Substitutions in an antibody Fv modelled against bacterial 50S ribosomal protein L30

The starting design is an antibody Fv that straddles a helical face, a loop and a neighbouring strand of its target, bacterial 50S ribosomal protein L30. All structures and binding outcomes described here come from computation, not measurement.

Target sequence: MELRRGRRRRVASKKLKLQLTRSLIGLSPKQEATVRALGLRHINQVVVHEDTATIRGMIAKVPHVLRVNHEA

Starting design: VH: EVQLLESGGGLVQPGGSLRLSCAASGFTFEDYEMNWVRQAPGKGLEWVSSIDNDGGNTYYADSLKGRFTISRDNSKNTLYLQMNSLRAEDTAVYYCARQHVLSFLIWGQGTLVTVSS VL: QSVLTQPPSASGTPGQRVTISCTGTSSDVGDLDFVSWYQQLPGTAPKLLIYGAEFRPSGVPNRFSGSKSGTSASLAISGLRSEDFADYYCGTELYKSNTYVFGGGTRLEIK

Computed backbone of the complex, before any changes:
């Protein structure tokens, strides 16, 4: 599904599935705290969150170490 | 409905052991980091331990000095706390809590552990 | 423990606004980006009021608000009601150790 531009939405997804794809080594203290706040502690760990503005904001701070999938 | 229910509390002598359980229902247990938090009678909250959603890492308050072991069985939707070498200062209500954004959103009702001669 | 300091008590009258402070006393606390606030009524489990310093979980009234500045955080309660007279705890992760601490708690009393 396309990235949101101009707040357009196709079909609302209630869940986001996040996977940590790189280690926490080398992240700044704030980036590491954000990854940990998402519930991720080690590489390849997977967590699920509600798709909220708060969670999306956290993802946006560390996008290059996460794989993000929408889930119903 | 999302619920956490602790059990296994009771009266135990100093130096003894006790295993607490927390049964989870109404949510996908393996998606969440879980915690134990305790509260001595008339005192404040004290964080005890946490465990990753998949059991990959465990963390403990320094005050425990290796006496407690947190574990989980995701196939049984159950969190555990093995408490050894119990002391009078371990007397408390022990809460199981589900984590959300480094905070505890869902709490059980607690189980009382009393360590007394 | 002493890592987060709260006043032991606060007081207010119904309809007023009060604030409860939570101050980090160690570099391990950081800037409190993920501070949380809990309410505990007598004989009950704690209830999360604020997470991430400022966000309310679903079902928490908007008269509860959180803010932070530097190594201090505040919980503000506006329009005080009789059910708000309870104990309040702040809490935060200690970032380097992946451990958690609560403040000592603040008892909010009717004046």
């Amino acid at each position: 599904m396309e990235l949101r531009r101009g707040r357009r939405r196709r079909v609302a997804s209630k869940k986001l599935k996040l996977q940590l794809t790189r280690s926490l080594i080398g992240l700044s203290p704030k980036q590491e705290a954000t990854v940990r706040a998402l519930g991720l502690r080690h590489i390849n760990q997977v967590v699920v969150h509600e798709d909220t503005a708060t969670i999306r904001g956290m993802i946006a701070k560390v996008p290059h170490v996460l794989r993000v999938n929408h889930e119903a | 409905e999302v619920q956490l229910l602790e059990s296994g509390g009771g009266l135990v002598q100093p130096g003894g052991s006790l295993r607490l359980s927390c049964a989870a229902s109404g949510f996908t247990f393996e998606d969440y980091e879980m915690n134990w938090v305790r509260q001595a009678p008339g005192k404040g909250l004290e964080w005890v331990s946490s465990i990753d959603n998949d059991g990959g890492n465990t963390y403990y308050a320094d005050s425990l000095k290796g006496r407690f072991t947190i574990s989980r069985d995701n196939s049984k939707n159950t969190l555990y706390l093995q408490m050894n070498s119990l002391r009078a200062e371990d007397t408390a209500v022990y809460y199981c809590a589900r984590q959300h954004v480094l905070s505890f959103l869902i709490w059980g009702q607690g189980t009382l552990v009393t360590v007394s001669s | 423990q002493s890592v987060l300091t709260q006043p032991p008590s606060a007081s207010g009258t119904p309809g007023q606004r009060v604030t409860i402070s939570c101050t980090g006393t160690s570099s391990d606390v950081g800037d409190l980006d993920f501070v949380s606030w809990y309410q505990q009524l007598p004989g009950t489990a704690p209830k999360l009021l604020i997470y991430g310093a400022e966000f309310r979980p679903s079902g928490v009234p908007n008269r509860f608000s959180g803010s932070k500045s530097g190594t201090s955080a505040s919980l503000a309660i506006s329009g005080l009601r009789s059910e708000d007279f309870a104990d309040y705890y702040c809490g935060t992760e200690l970032y380097k150790s992946n451990t958690y601490v609560f403040g000592g708690g603040t008892r909010l009393e009717i004046k």

Residues are numbered sequentially along each chain, without an antibody numbering scheme. Those labelled heavy or light belong to the binder, and all others to the target. Heavy CDR-H1 and CDR-H2 meet the Arg41–His42 loop and the strand from Gln45 to Val48. Heavy CDR-H3 and the light chain cover the helices, where light Asp31 and Asp33 form salt bridges with Lys30. The starting design is the first lead.

The first design changes heavy Asn53, which hydrogen-bonds to Gln45 and the backbone of Val46, to Leu. Its predicted binding falls far below that of the current lead. Leucine rests against Val47 but cannot form either hydrogen bond, a loss that new bonds elsewhere apparently do not repay.

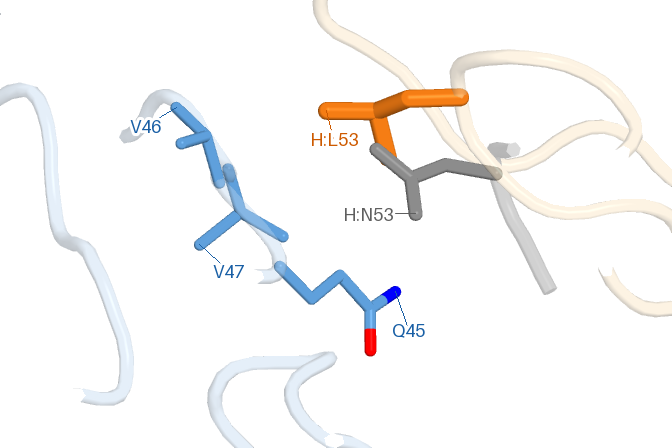
Heavy Asn53 to Leu beside target Gln45, Val46 and Val47, with the old side chain gray, the new one orange and target residues blue. Throughout, dashed lines are the polar contacts of just the one model drawn; the text counts only contacts that most of the models share.

The next design pairs heavy Asn53 to Gln with heavy Asn57 to Thr; Asn57 only grazes Arg41 and His42. The predicted consequence is that binding worsens. Gln53 keeps both strand hydrogen bonds and Thr57 adds one to His42, so the contacts do not explain the decline.

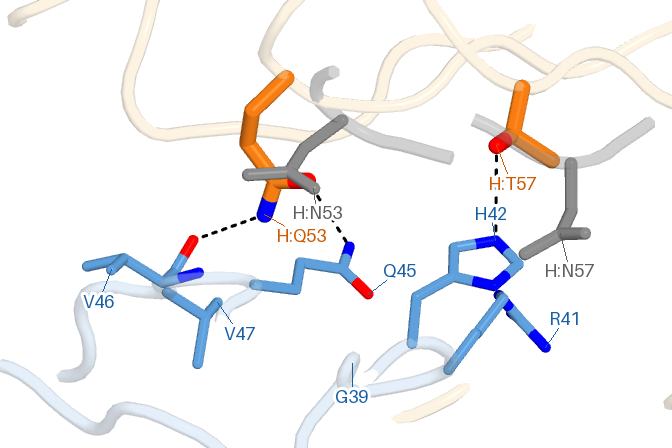
Heavy Asn53 to Gln and Asn57 to Thr near target Arg41, His42, Gln45 and Val46.

Heavy Asn53 to Asp is then combined with light Asn98 to Phe, replacing the strand contact and a hydrogen-bond partner of Arg36. The pair probably leaves the Fv binding much less tightly. No reliable pose emerges. Aspartate cannot donate a hydrogen bond and phenylalanine has no polar group, so either could be responsible.

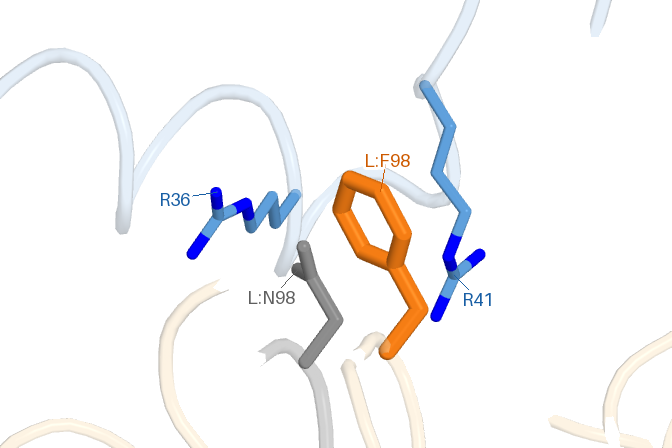
Light Asn98 to Phe near target Arg36 and Arg41.

Heavy Asn53 to Gln returns alongside heavy Val101 to Asn, at a CDR-H3 position that lies against Met58. Once both are made, the modelled interaction is undermined. The Fv adopts a different pose, with Asn101 bonding to the backbone of Pro63, Leu66 and Val68, and Gln53 drifting toward Asn69 and His70. A polar amide may suit the methionine surface poorly.

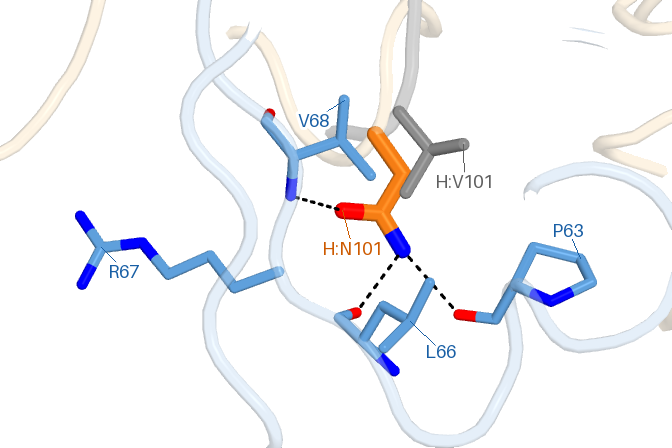
Heavy Val101 to Asn near target Pro63, Leu66 and Val68, with the old binder laid onto the new pose.

Heavy Leu102 to Asn and light Phe55 to Val alter residues that pack against Arg36 and Ala37, and against Thr54, respectively. The calculation suggests poorer binding. Asn102 bonds to the Arg36 backbone, Val55 makes no lasting contact, and the pose shifts, detaching heavy Asn53 from the strand and heavy Val101 from Met58. Reduced nonpolar packing on the helices is a plausible cause.

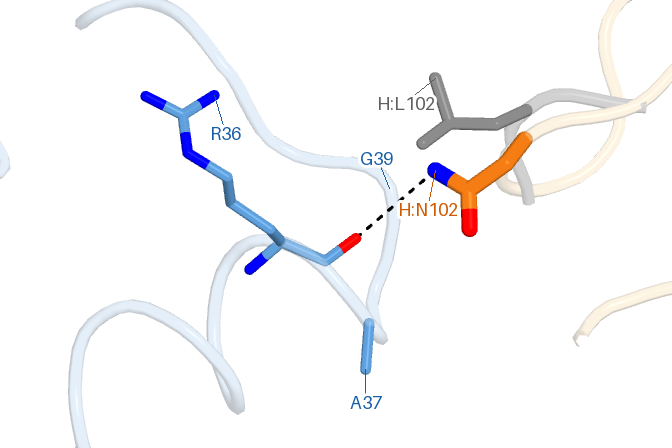
Heavy Leu102 to Asn near target Arg36 and Ala37, with the old binder laid onto the new pose.

Heavy Glu33 to Asp and heavy Asp52 to Glu exchange the lengths of two acids, the first salt-bridged to Arg41 and the second resting against it. Predicted binding is about equal to that of the current lead, which is retained. Asp33 keeps the bridge, and Glu52 bonds to His42 and Gln45 while heavy Asn53 loses its Gln45 bond. Gains and losses seem to cancel.

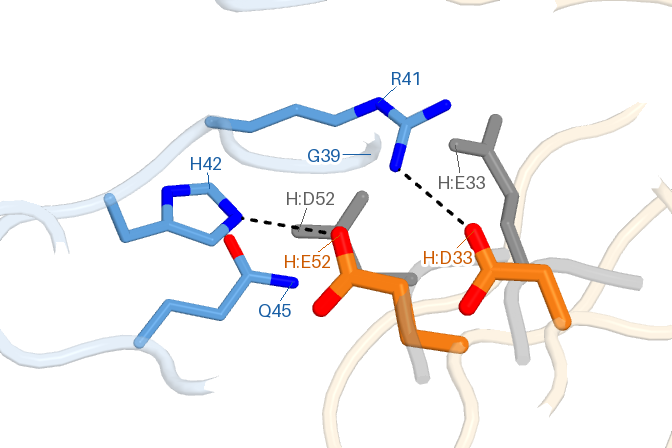
Heavy Glu33 to Asp and Asp52 to Glu near target Arg41, His42 and Gln45.

Another design joins heavy Asn53 to Gln, at the strand, with heavy Leu102 to Trp, over Arg36 and Ala37. In the model it greatly underperforms the current lead. It has no dependable pose; the indole may be too bulky for the helix surface, although its effect is not separated from that of Gln53.

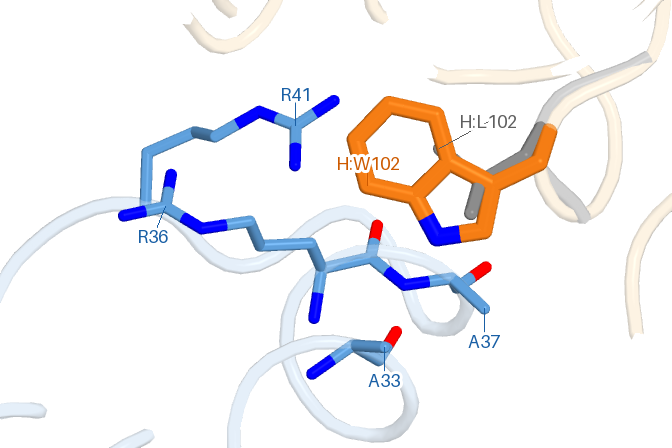
Heavy Leu102 to Trp near target Arg36 and Ala37, with the variant laid onto the earlier design's pose.

Heavy Asp31, which touches Val48, is changed to Leu, and light Asp31, a partner of Lys30, to Glu. Here predicted binding declines. Both replacements keep the original contacts, leaving no evident explanation.

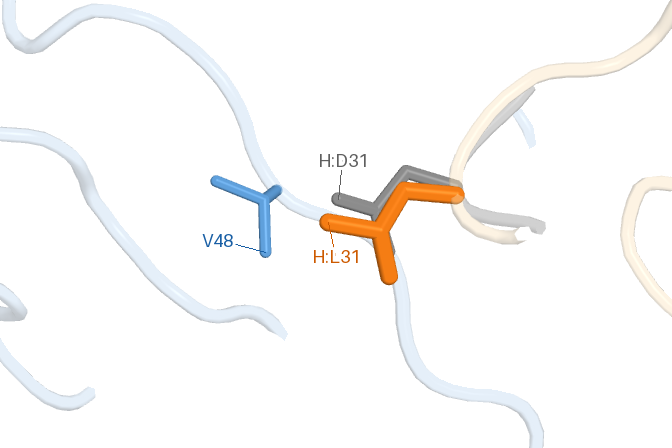
Heavy Asp31 to Leu beside target Val48.

Heavy Asp31 to Tyr is a single substitution at the same site on Val48. It probably leaves the Fv binding more tightly, and this design becomes the current lead. Tyrosine spreads over Val46, Val47 and Val48, and light Asn98 gains a hydrogen bond to Arg41. The broad ring likely covers this nonpolar stretch better than aspartate or leucine, which reach only Val48.

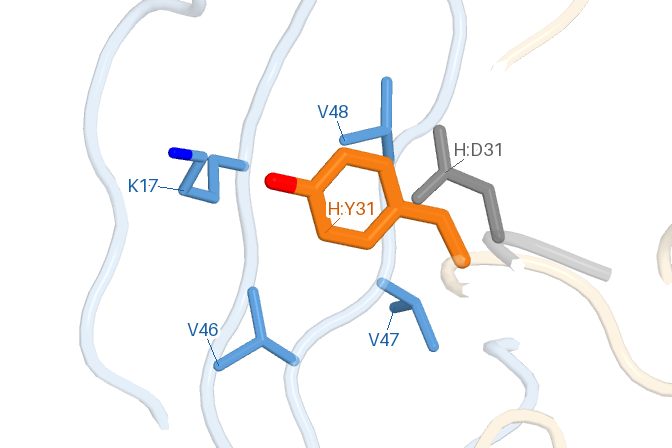
Heavy Asp31 to Tyr beside target Lys17, Val46, Val47 and Val48.

On this background, heavy Asn57 to Ser, at the margin of the target loop, accompanies light Glu93 to Trp, which replaces an acid bridging Arg36 and Arg41. With these substitutions the modelled interaction weakens. Ser57 remains marginal, Trp93 merely brushes the arginines, and heavy Asp52 and light Asn98 lose their bonds to Arg41. Disruption of the polar network around the arginines is the likely cost.

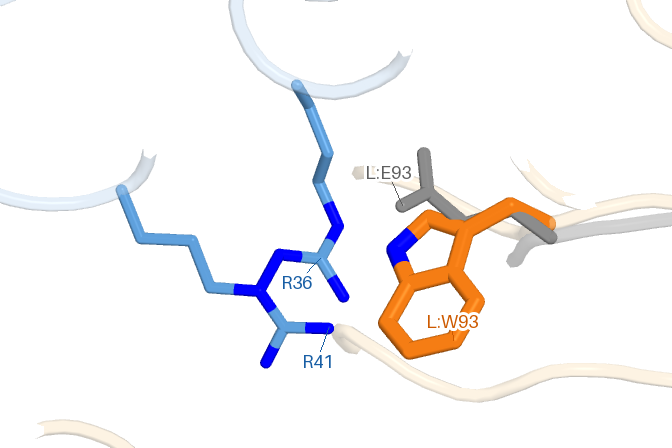
Light Glu93 to Trp near target Arg36 and Arg41.

Heavy Leu102 to Phe is next tried with light Phe34 to Arg. Both original residues lie on one helix, Leu102 on Arg36 and Ala37, and Phe34 on Ala33, Thr34 and Ala37. The calculation suggests far poorer binding. No pose is placed with confidence. Crowding by the new ring, or a positive charge on a nonpolar patch flanked by basic residues, could account for this.

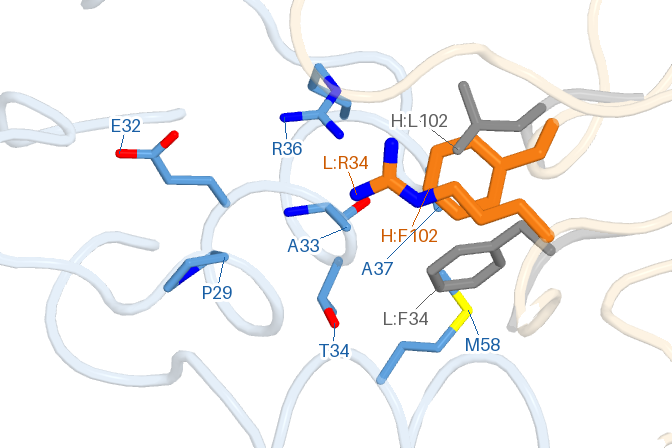
Heavy Leu102 to Phe and light Phe34 to Arg near target Ala33, Thr34, Arg36 and Ala37, with the variant laid onto the earlier design's pose.

In CDR-L3, light Tyr95 to Leu changes a residue that scarcely reaches Arg36, and light Asn98 to Asp one that hydrogen-bonds to Arg41. Binding is likely better than that of the current lead, and both substitutions are carried forward. Leu95 settles on Ala33, Asp98 forms salt bridges with both arginines, and heavy Glu33 and Tyr59 gain bonds to Arg36 and Arg41, respectively. Packing, charge pairing or both may contribute.

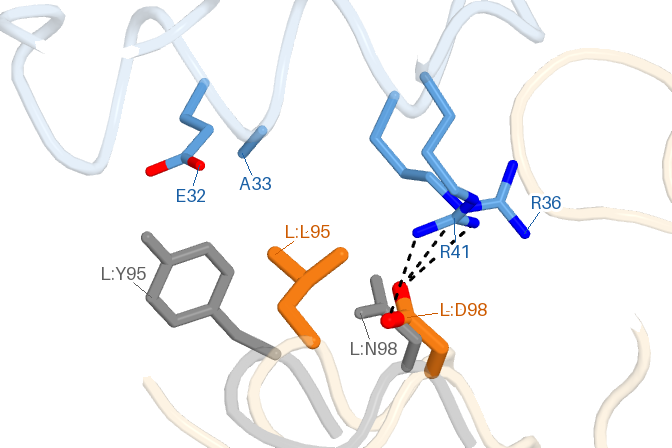
Light Tyr95 to Leu and Asn98 to Asp near target Ala33, Arg36 and Arg41.

Heavy Asp54 to Ser and light Phe55 to Pro replace a hydrogen-bond partner of His42 and the ring lying on Thr54. The variant's predicted binding trails the current lead by a wide margin. Pro55 still touches Thr54, but Ser54 has no steady partner, and heavy Glu33, Asp52 and Tyr59 each lose a bond to an arginine. Either the missing acid or the constrained proline backbone may unsettle the interface.

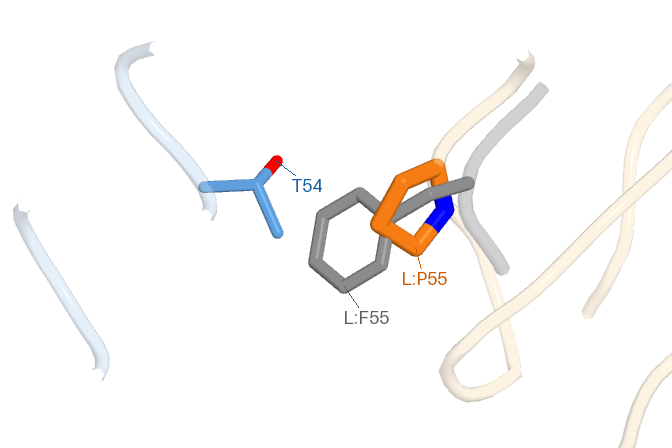
Light Phe55 to Pro beside target Thr54.

In CDR-H2, heavy Gly56 to Arg is paired with heavy Asn57 to Ser; the glycine has no stable contact, and the asparagine skims Arg41 and His42. Modelled binding improves, making this the current lead. Arg56 lies against His42, while Ser57 and heavy Asp52 hydrogen-bond to it. Fuller enclosure of the histidine probably helps. Ser57 made no such bond in its earlier design, so it may depend on its neighbour.

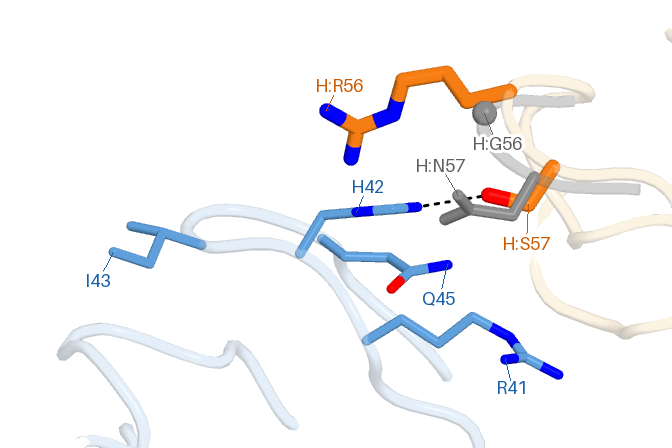
Heavy Gly56 to Arg and Asn57 to Ser near target Arg41, His42 and Ile43.

Light Asp98 to Asn restores the original amide in place of the acid bridging Arg36 and Arg41. The Fv probably binds about as tightly, and the lead keeps Asp98. Asn98 still hydrogen-bonds to Arg41 and packs against it. The charge thus appears dispensable here, which points to light Leu95 as the likelier source of the earlier CDR-L3 gain.

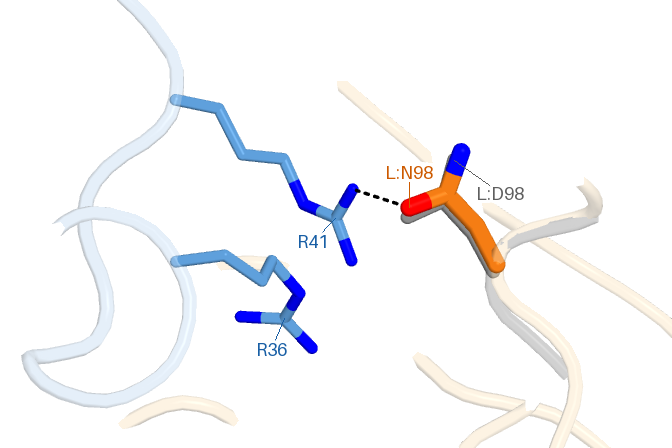
Light Asp98 to Asn near target Arg36 and Arg41.

Heavy Asn53 to His and heavy Ser57 to Ala alter the partner of Gln45 and Val46 and a partner of His42. Once they are made, the predicted interaction is weakened. His53 holds Gln45 but not the Val46 backbone, and Ala57 has no hydroxyl to offer His42. Either lost hydrogen bond may matter.

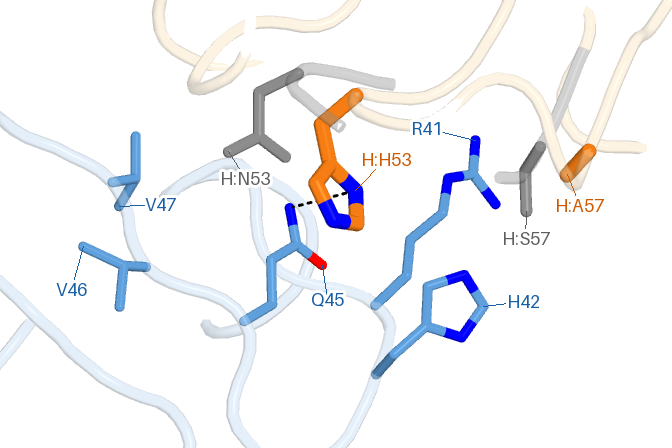
Heavy Asn53 to His and Ser57 to Ala near target His42, Gln45 and Val46.

Heavy Tyr31 to Arg is combined with heavy Ser57 to Asn. In the current lead, the tyrosine covers Lys17 and Val46 to Val48, and the serine bonds to His42. The calculation suggests weaker binding. Arg31 retains Val46 and Val48 but brings a positive charge close to Lys17, while Asn57 trades the His42 bond for contact with Arg41. Repulsion and the lost bond are both plausible causes.

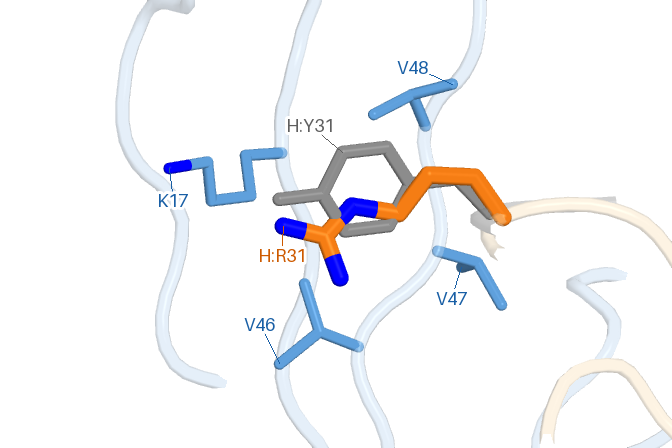
Heavy Tyr31 to Arg beside target Lys17, Val46, Val47 and Val48.

The best design overall carries heavy Asp31 to Tyr, Gly56 to Arg and Asn57 to Ser, with light Tyr95 to Leu and Asn98 to Asp. It is predicted to bind far better than the starting design, and its interface is modelled with confidence.

Final design: VH: EVQLLESGGGLVQPGGSLRLSCAASGFTFEYYEMNWVRQAPGKGLEWVSSIDNDGRSTYYADSLKGRFTISRDNSKNTLYLQMNSLRAEDTAVYYCARQHVLSFLIWGQGTLVTVSS VL: QSVLTQPPSASGTPGQRVTISCTGTSSDVGDLDFVSWYQQLPGTAPKLLIYGAEFRPSGVPNRFSGSKSGTSASLAISGLRSEDFADYYCGTELLKSDTYVFGGGTRLEIK

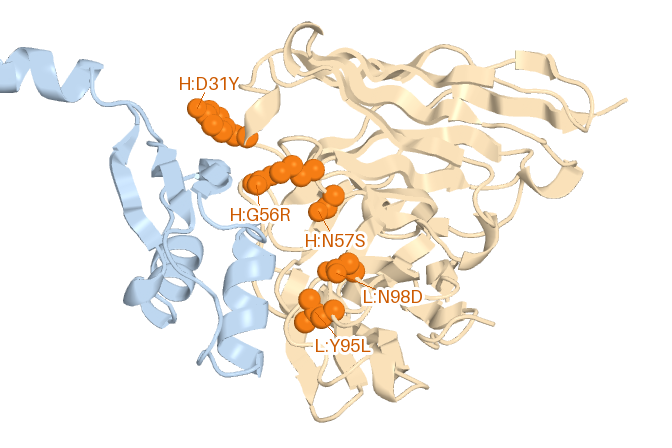
The whole final complex, with the target pale blue, the binder pale orange and side chains that differ from the start shown as orange spheres.

For this target, the predictions favor a broad aromatic residue at heavy 31 over the valine strand, and asparagine at heavy 53 for Gln45 and the Val46 backbone; every design replacing that asparagine fares worse. Around Arg36 and Arg41 they favor acids at heavy 33, heavy 52 and light 93, with either Asp or Asn at light 98. His42 is best met by heavy Arg56 and Ser57 together, with heavy Asp54 retained, and Lys30 pairs with light Asp31 and Asp33. On the helices they favor nonpolar packing from heavy Val101 and Leu102 and light Phe34, Phe55 and Leu95. They weigh against polar or bulkier residues at heavy 101 and 102, aromatic replacements at light 93 and 98, shrinking light Phe55, and positive charge at heavy 31 or light 34, although these cautions all come from paired substitutions.